An antibody Fv against a HicB-like antitoxin

An isoleucine sits on a strand in the middle of this binding site, where both chains of an antibody Fv meet it. It belongs to our target, a HicB-like antitoxin of toxin-antitoxin system domain-containing protein.

Here is the target: MVSYTVIIETGKHNCSAYCPDLPGVIATGRTQEETFENMKSAITFHLEGLLEDNQEIPTPVSKAKTIRISRKHLCETVPA

And here is the starting Fv: VH: QITLKESGPTLVKPTQTLTLTCTFSGFSLSTSGVILSWIRQPPGKALEWLASIWWNDYKFYNPSLKSRLTVTKDTSKNQVVLTMTNMDPVDTATYYCARITPRDSNYWGQGTLVTVSS VL: DIQMTQSPSSLSTSVGDRVTITCRASQDILTLLAWYQQKPGKAPKLLIYDATFLDSGVASRFSGSGSGTDFTFTISSLQPEDVATYFCQQIAYGLITFGQGTKLEIK

Predicted starting complex, target first:
């Protein structure tokens, strides 16, 4: 079992995704959910290709976190 | 307005190293999804991709040319630089830089013809 | 390495006719395919991205379809200004591959 971090981005007409630990692996979709499923397929196919070529599967080292910043705090600390 | 422009020598002798600069405006190479690529087209022939540099610093090279190519960026100057070593007359082509994203339109420079001859 | 096989290599037909061009990828590229138009002496112009989405300002007579390995580009009614070379481009797994092109002419 191996877990990779996926970043999903919204565009004008579609969404896209990439994986920081798997260079070059991307997917698109009409929605975030479709993009995620397509990304799962792309990652799976890529990893299978690496194994077929007797290459190591990259170790996941990226994590994603959400940081919440109060806009009120920002306004209080920014000079007028 | 997004623009890209290729610059560098138009005549190169065999065995020399070609250095081309793509100067762009209207976008940041750091914007997620932006891929800046070098593509060439020999006269009357198909397009051939050379190299790409991604917004997150991934670099990819055409496998058949990888030993001859280096791509770098200078975000402070809005430039991407291609270096290609050991030039040969068969490398005579129009060289393009292009901005590509998977979610949006792309943009090409006008191209620059590089002739390799004695 | 992903190969793109485009057909036909050339096509001569009449104004108003339906034009169909195909690209086949050597492996699954999902929808990561674009279609371009190129006129002599000019840089390529994007028509369709992500297999099916028409680029802004591109005429509605152009369309694209397909996913996986088989992709189709269509001009519903050929116009005189459509004389050009057309080609596909993929960007799966960080590599870019172009089809060899289809030269479109009017009889």
């Amino acid at each position: 079992m191996v877990s990779y971090t996926v970043i999903i981005e919204t565009g004008k007409h579609n969404c896209s995704a990439y994986c920081p630990d798997l260079p070059g692996v991307i997917a698109t979709g009409r929605t975030q959910e479709e993009t995620f499923e397509n990304m799962k397929s792309a990652i799976t196919f890529h990893l299978e290709g690496l194994l077929e070529d007797n290459q190591e599967i990259p170790t996941p080292v990226s994590k994603a976190k959400t940081i919440r910043i109060s806009r009120k705090h920002l306004c209080e600390t920014v000079p007028a | 307005q997004i623009t890209l422009k290729e610059s560098g020598p138009t005549l190169v002798k065999p065995t020399q190293t070609l250095t081309l600069t793509c100067t762009f405006s209207g976008f940041s190479l750091s914007t997620s999804g932006v891929i800046l690529s070098w593509i060439r087209q020999p006269p009357g022939k198909a397009l051939e991709w050379l190299a790409s540099i991604w917004w997150n610093d991934y670099k990819f090279y055409n496998p058949s040319l990888k030993s001859r190519l280096t791509v770098t960026k200078d975000t402070s100057k809005n430039q991407v630089v291609l270096t290609m070593t050991n030039m040969d007359p068969v490398d005579t082509a129009t060289y393009y830089c292009a901005r590509i994203t998977p979610r949006d339109s792309n943009y090409w420079g006008q191209g620059t013809l590089v002739t390799v001859s004695s | 390495d992903i190969q793109m096989t485009q057909s036909p290599s050339s096509l001569s037909t009449s104004v108003g006719d339906r034009v169909t061009i195909t690209c086949r990828a050597s492996q699954d590229i999902l929808t990561l395919l674009a279609w371009y138009q190129q006129k002599p002496g000019k840089a390529p112009k994007l028509l369709i991205y992500d297999a099916t989405f028409l680029d802004s300002g591109v005429a509605s007579r152009f369309s694209g379809s397909g996913s996986g390995t088989d992709f189709t580009f269509t001009i519903s009614s050929l116009q005189p200004e459509d004389v050009a070379t057309y080609f596909c481009q993929q960007i799966a797994y960080g590599l870019i591959t172009f089809g060899q092109g289809t030269k479109l002419e009017i009889k």

Every structure and outcome we discuss is a computed prediction, untested by experiment. Antibody residues carry H: for the heavy chain or L: for the light, numbered sequentially along each chain, and target residues have no prefix. Each trial mutates the best design so far, which we call the working design.

We begin in CDR-H3, where the H:Arg103Leu variant's predicted binding underperforms the starting design. The arginine forms a salt bridge with Glu9, hydrogen-bonds to Ser16 and lies along Gly11 and Cys15. Leucine can supply neither charge nor a side-chain hydrogen bond, a likely reason, although its own placement is uncertain. We keep arginine.

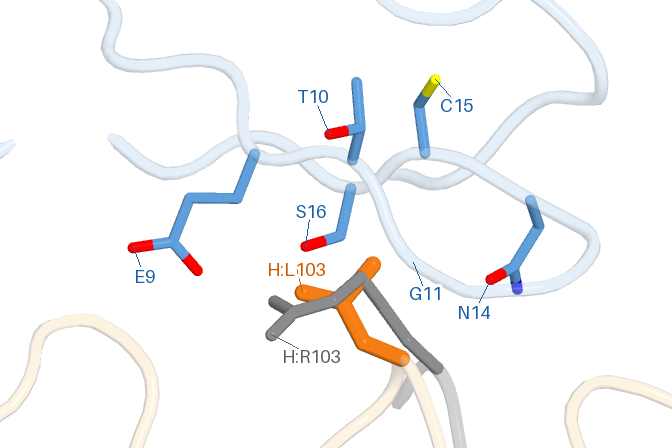
H:Arg103Leu is shown with the old side chain in gray, the new in orange, and target residues including Glu9 and Ser16 in blue. In every panel, a dashed line is a polar contact in that particular model; the description keeps to bonds found in a majority of the models.

In simulations of the complex, the H:Asn56Arg variant is predicted to bind more favorably than the working design. This CDR-H2 asparagine only grazes Tyr18, and arginine brushes Pro20 as well. Longer reach may help, but such faint contacts explain little. The arginine is carried forward.

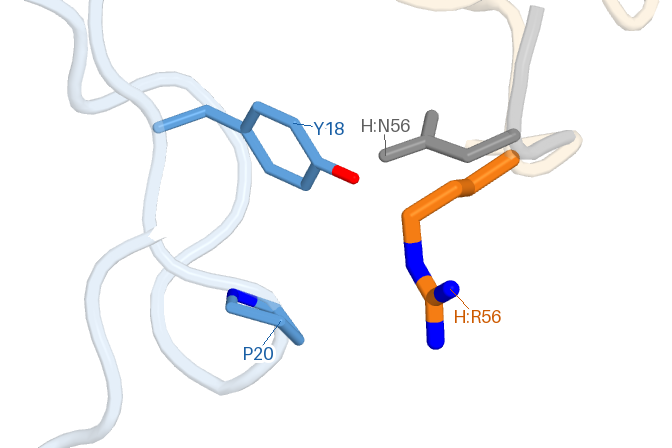
H:Asn56Arg appears beside Tyr18 and Pro20.

Next under evaluation is H:Ser32Gly, and the result is predicted to be a looser binder. In CDR-H1, serine's hydrogen bond to Glu9 gives way to a backbone bond to Tyr18. The neighbors rearrange too: H:Arg56 gains a salt bridge with Asp21, while H:Tyr58 and H:Pro102 lose their hydrogen bonds to Pro20 and Asn14, respectively. Serine may help hold the heavy chain in register, and it stays.

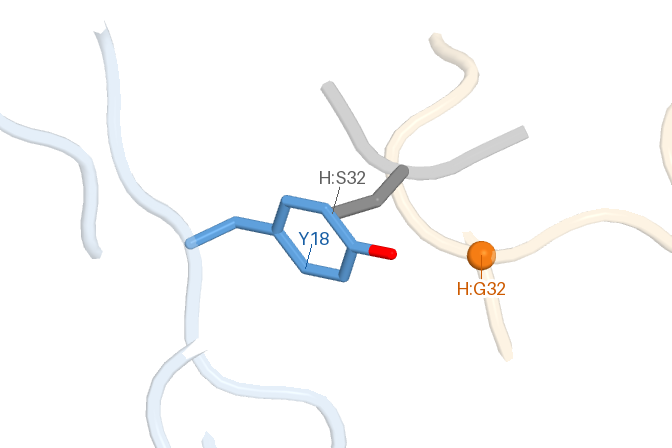
H:Ser32Gly is shown near Tyr18, with the old binder laid onto the new pose.

If you make H:Pro102Asn, predicted binding goes down sharply. This CDR-H3 proline rests against Ser16 and Ile26, our central isoleucine, while its backbone hydrogen-bonds to Asn14. The asparagine cannot be placed reliably, so we can only infer that the ring's rigidity and nonpolar surface are missed. We retain proline.

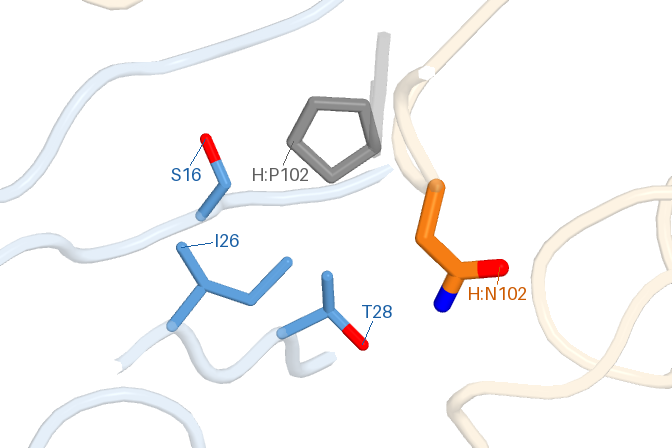
H:Pro102Asn is drawn with Ser16, Ile26 and Thr28.

Under H:Arg103Met, the computed affinity moves downward. Methionine settles against Asn14 and Ser16, but the salt bridge to Glu9 and the hydrogen bond to Ser16 disappear, and neighboring H:Pro102 loses its bond to Asn14. Together with the leucine trial, this suggests that nonpolar packing cannot replace arginine's charged tip. Arginine remains.

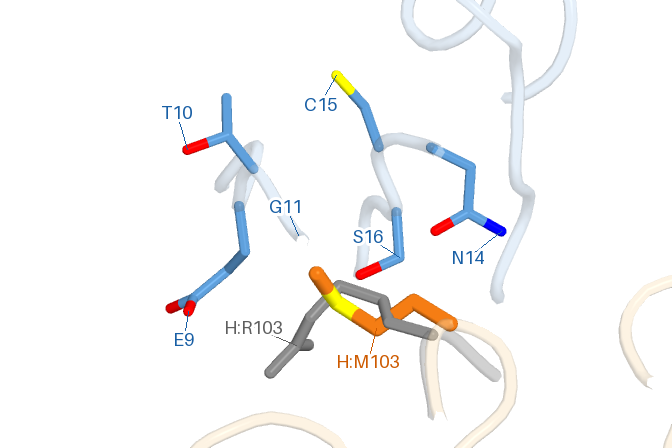
H:Arg103Met is shown among Glu9, Asn14 and Ser16.

Turning to the light chain, the L:Leu30Trp variant's modelled binding falls short of the working design. Leucine, in CDR-L1, touches Ala27 and Asn38, whereas tryptophan lies farther along the target's helix, on Ser41 and Ala42. Meanwhile L:Tyr93 loses its backbone hydrogen bond with Gly24, so the bulky ring may be nudging the light chain out of place. We set it aside.

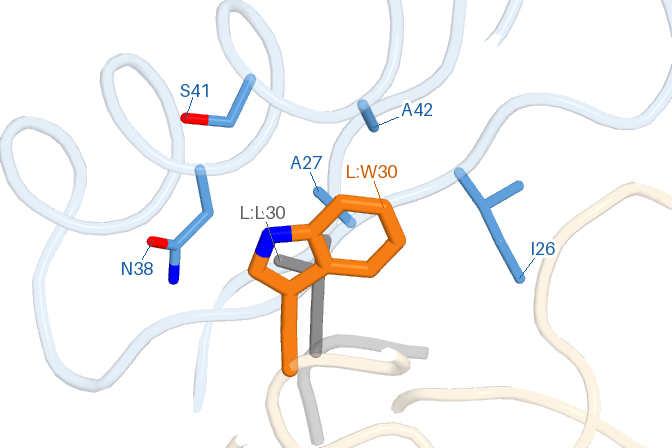
L:Leu30Trp appears with Ala27, Asn38, Ser41 and Ala42.

In the simulated complex, the L:Gly94Asn variant is predicted to bind less favorably than the working design. This CDR-L3 position keeps its backbone-to-backbone hydrogen bond with Gly24, and asparagine adds packing there. But next door, L:Tyr93 again loses its bond to Gly24. Glycine probably allows a loop shape that lets both residues pair with the target, and we keep it.

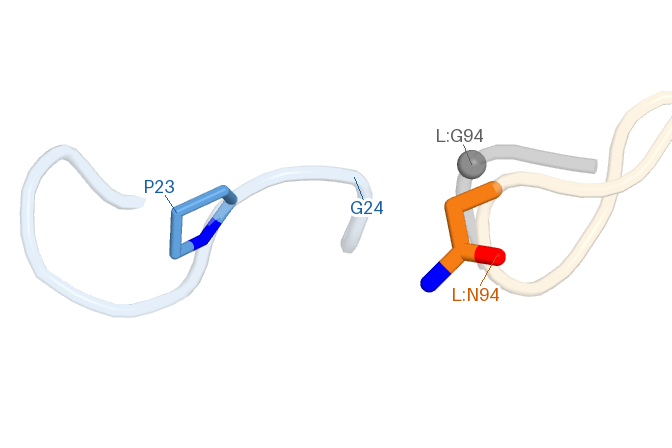
L:Gly94Asn is drawn beside Pro23 and Gly24.

Now it is L:Asp50Glu that we evaluate, and we get a far looser predicted binder. The CDR-L2 aspartate hydrogen-bonds to Asn14 and Thr28 and nestles against the latter. Glutamate has no dependable modelled position. Since the charge is unchanged, its extra length is the likely trouble. Aspartate stays.

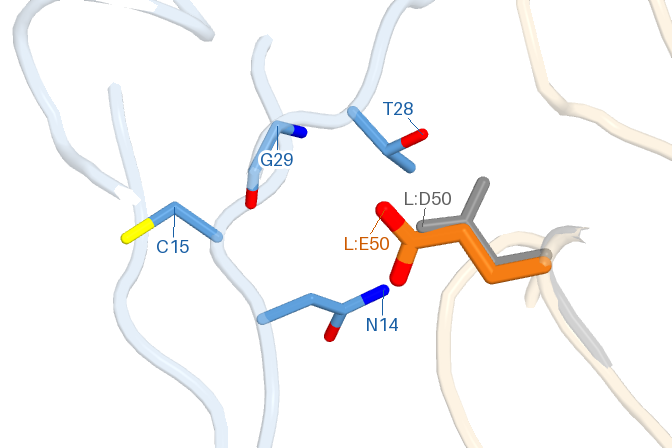
L:Asp50Glu is shown near Asn14 and Thr28, with the variant laid onto the earlier design's pose.

If you make H:Gly33Phe, predicted binding goes up. Glycine scarcely reaches Glu9, but phenylalanine spreads from CDR-H1 across Glu9, Ser16, Ala17, Tyr18 and Ile26. CDR-H3 adjusts, with H:Pro102 trading Ser16 for Thr28 and H:Arg103 giving up some packing. The ring seems to fill vacant space over the target's strands, and it joins the working design.

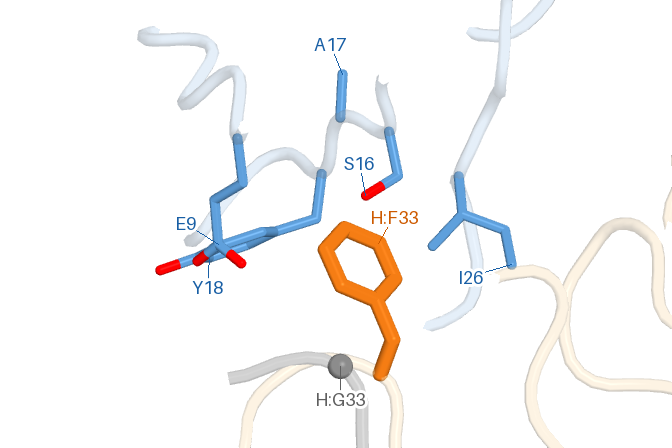
H:Gly33Phe appears with Glu9, Ser16, Ala17, Tyr18 and Ile26.

Under L:Tyr49Thr and L:Tyr93Leu together, the expected affinity moves steeply downward. The framework residue L:Tyr49 skims His13 and Asn14, and threonine makes no lasting contact. Leucine at L:93 keeps the backbone bond to Gly24 and the contact with His46, but lets go of Val25 and Ala42. H:Pro102 also loses its bond to Asn14. Lost aromatic packing is a plausible cause, though we cannot divide the blame between the mutations. Neither is kept.

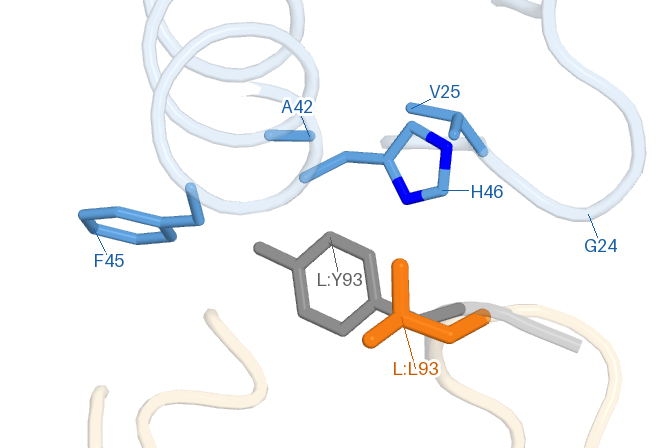
L:Tyr93Leu is drawn with Gly24, Val25, Ala42, Phe45 and His46.

The H:Phe60Ser variant's predicted binding underperforms the working design. This CDR-H2 phenylalanine covers Pro23 and Gly24, while the small, polar serine has no stable hold on the target. H:Tyr58 picks up Gly24, apparently without making up the difference. We retain phenylalanine.

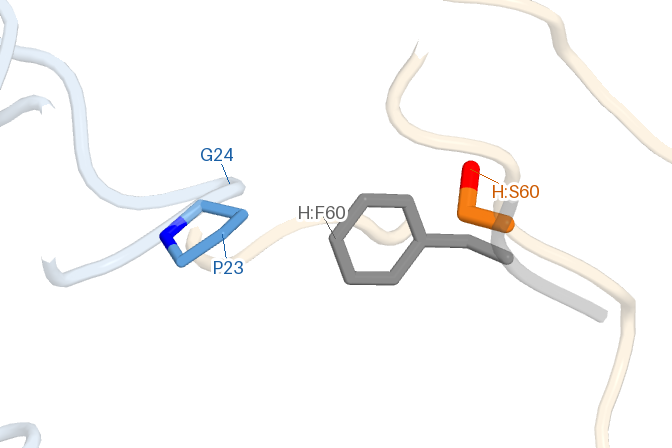
H:Phe60Ser is shown beside Pro23 and Gly24.

In simulations, the variant carrying L:Leu30Gln and L:Tyr49Phe is predicted to bind more favorably than the working design. Glutamine gives up leucine's contact with Ala27, but stays against Asn38 and adds a hydrogen bond to its backbone. Phenylalanine rests on His13, which tyrosine only skimmed. Elsewhere, H:Phe33 slips off Glu9. Either mutation, or both, could account for the gain, and both go forward.

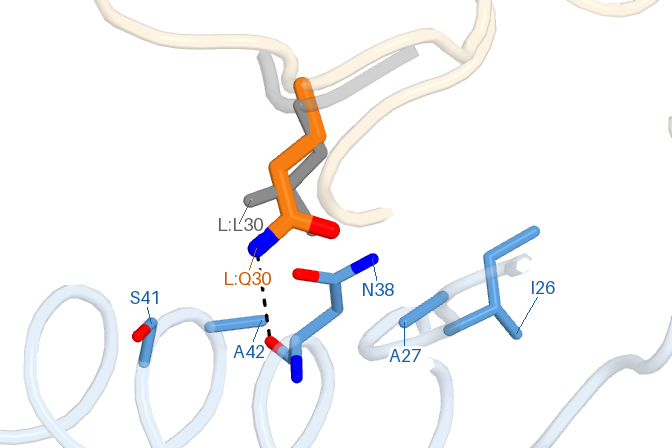
L:Leu30Gln appears near Ala27, Asn38 and Ser41.

The mutation under evaluation now is L:Phe53Leu, and the result is predicted to bind about as tightly as the working design. Both side chains lean from CDR-L2 onto His13 and Asn14, suggesting that this contact does not need an aromatic ring. With no clear gain, phenylalanine stays.

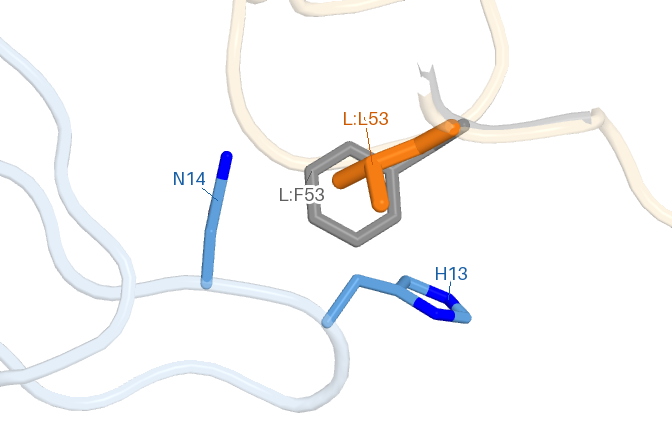
L:Phe53Leu is drawn with His13 and Asn14.

If you make H:Trp54Asn and H:Trp55Ile together, computed binding goes down. In CDR-H2, H:Trp54 covers Gly24 and Ile26, and H:Trp55 meets Tyr18. Neither replacement keeps a steady contact. Nearby, H:Ser32 loses its bond to Glu9, and H:Phe33 gains a backbone bond there but leaves Ser16 and Ala17. The broad rings probably help seat the heavy chain, though this trial cannot separate their roles. Both tryptophans remain.

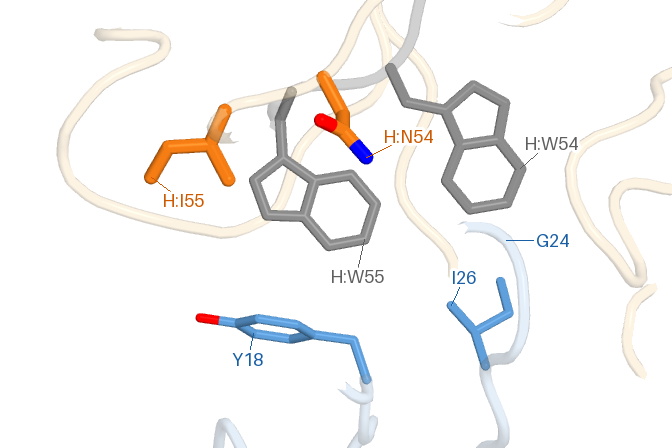
H:Trp54Asn and H:Trp55Ile are shown with Tyr18, Gly24 and Ile26.

Under L:Asp50Thr, the predicted affinity moves far downward. Threonine still touches Thr28, but aspartate's hydrogen bonds to Asn14 and Thr28 are gone. H:Pro102 also loses its bond to Asn14, and L:Gln30 swings from Asn38 to Ile26 and Ala27. Recalling glutamate, we can infer that this spot wants a carboxylate at just aspartate's reach. We keep aspartate.

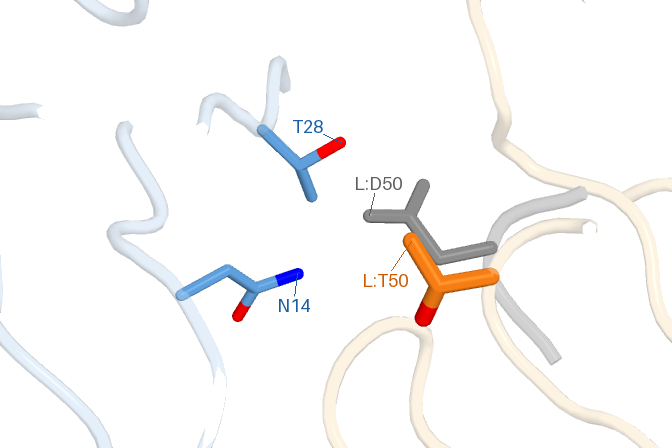
L:Asp50Thr appears beside Asn14 and Thr28.

The best design overall therefore carries H:Gly33Phe, H:Asn56Arg, L:Leu30Gln and L:Tyr49Phe. It is predicted to bind far better than the start, with a confidently modelled interface.

Here is its sequence: VH: QITLKESGPTLVKPTQTLTLTCTFSGFSLSTSFVILSWIRQPPGKALEWLASIWWRDYKFYNPSLKSRLTVTKDTSKNQVVLTMTNMDPVDTATYYCARITPRDSNYWGQGTLVTVSS VL: DIQMTQSPSSLSTSVGDRVTITCRASQDIQTLLAWYQQKPGKAPKLLIFDATFLDSGVASRFSGSGSGTDFTFTISSLQPEDVATYFCQQIAYGLITFGQGTKLEIK

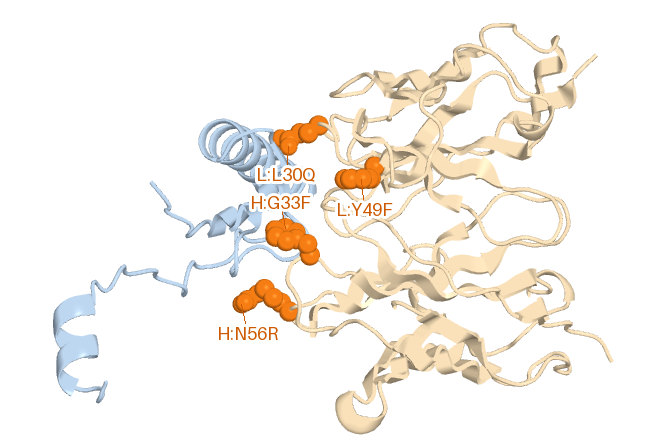
The whole final complex shows the target in pale blue and the binder in pale orange, with side chains that differ from the start as orange spheres.

So what does this target want? The predictions favor aromatic cover over its strands and the adjoining loop: H:Phe33 on Tyr18 and Ile26, the H:Trp54 and H:Trp55 pair alongside, and H:Phe60 over Pro23 and Gly24. They favor precise polar partners, with H:Arg103 and H:Ser32 for Glu9, L:Asp50 for Asn14 and Thr28, and the backbone of a rigid H:Pro102 for Asn14. They also favor L:Tyr93 and L:Gly94 pairing with the backbone of Gly24, with the tyrosine ring reaching the helix.

Around the edges, the predictions prefer the long H:Arg56 and the combination of L:Gln30 with L:Phe49, while L:53 accepts either leucine or phenylalanine. They argue against added bulk at L:94, tryptophan at L:30, nonpolar replacements for H:Arg103 and stripping the rings from CDR-H2. Above all, they warn against disturbing L:Asp50 or H:Pro102, or removing the rings at L:49 and L:93 together.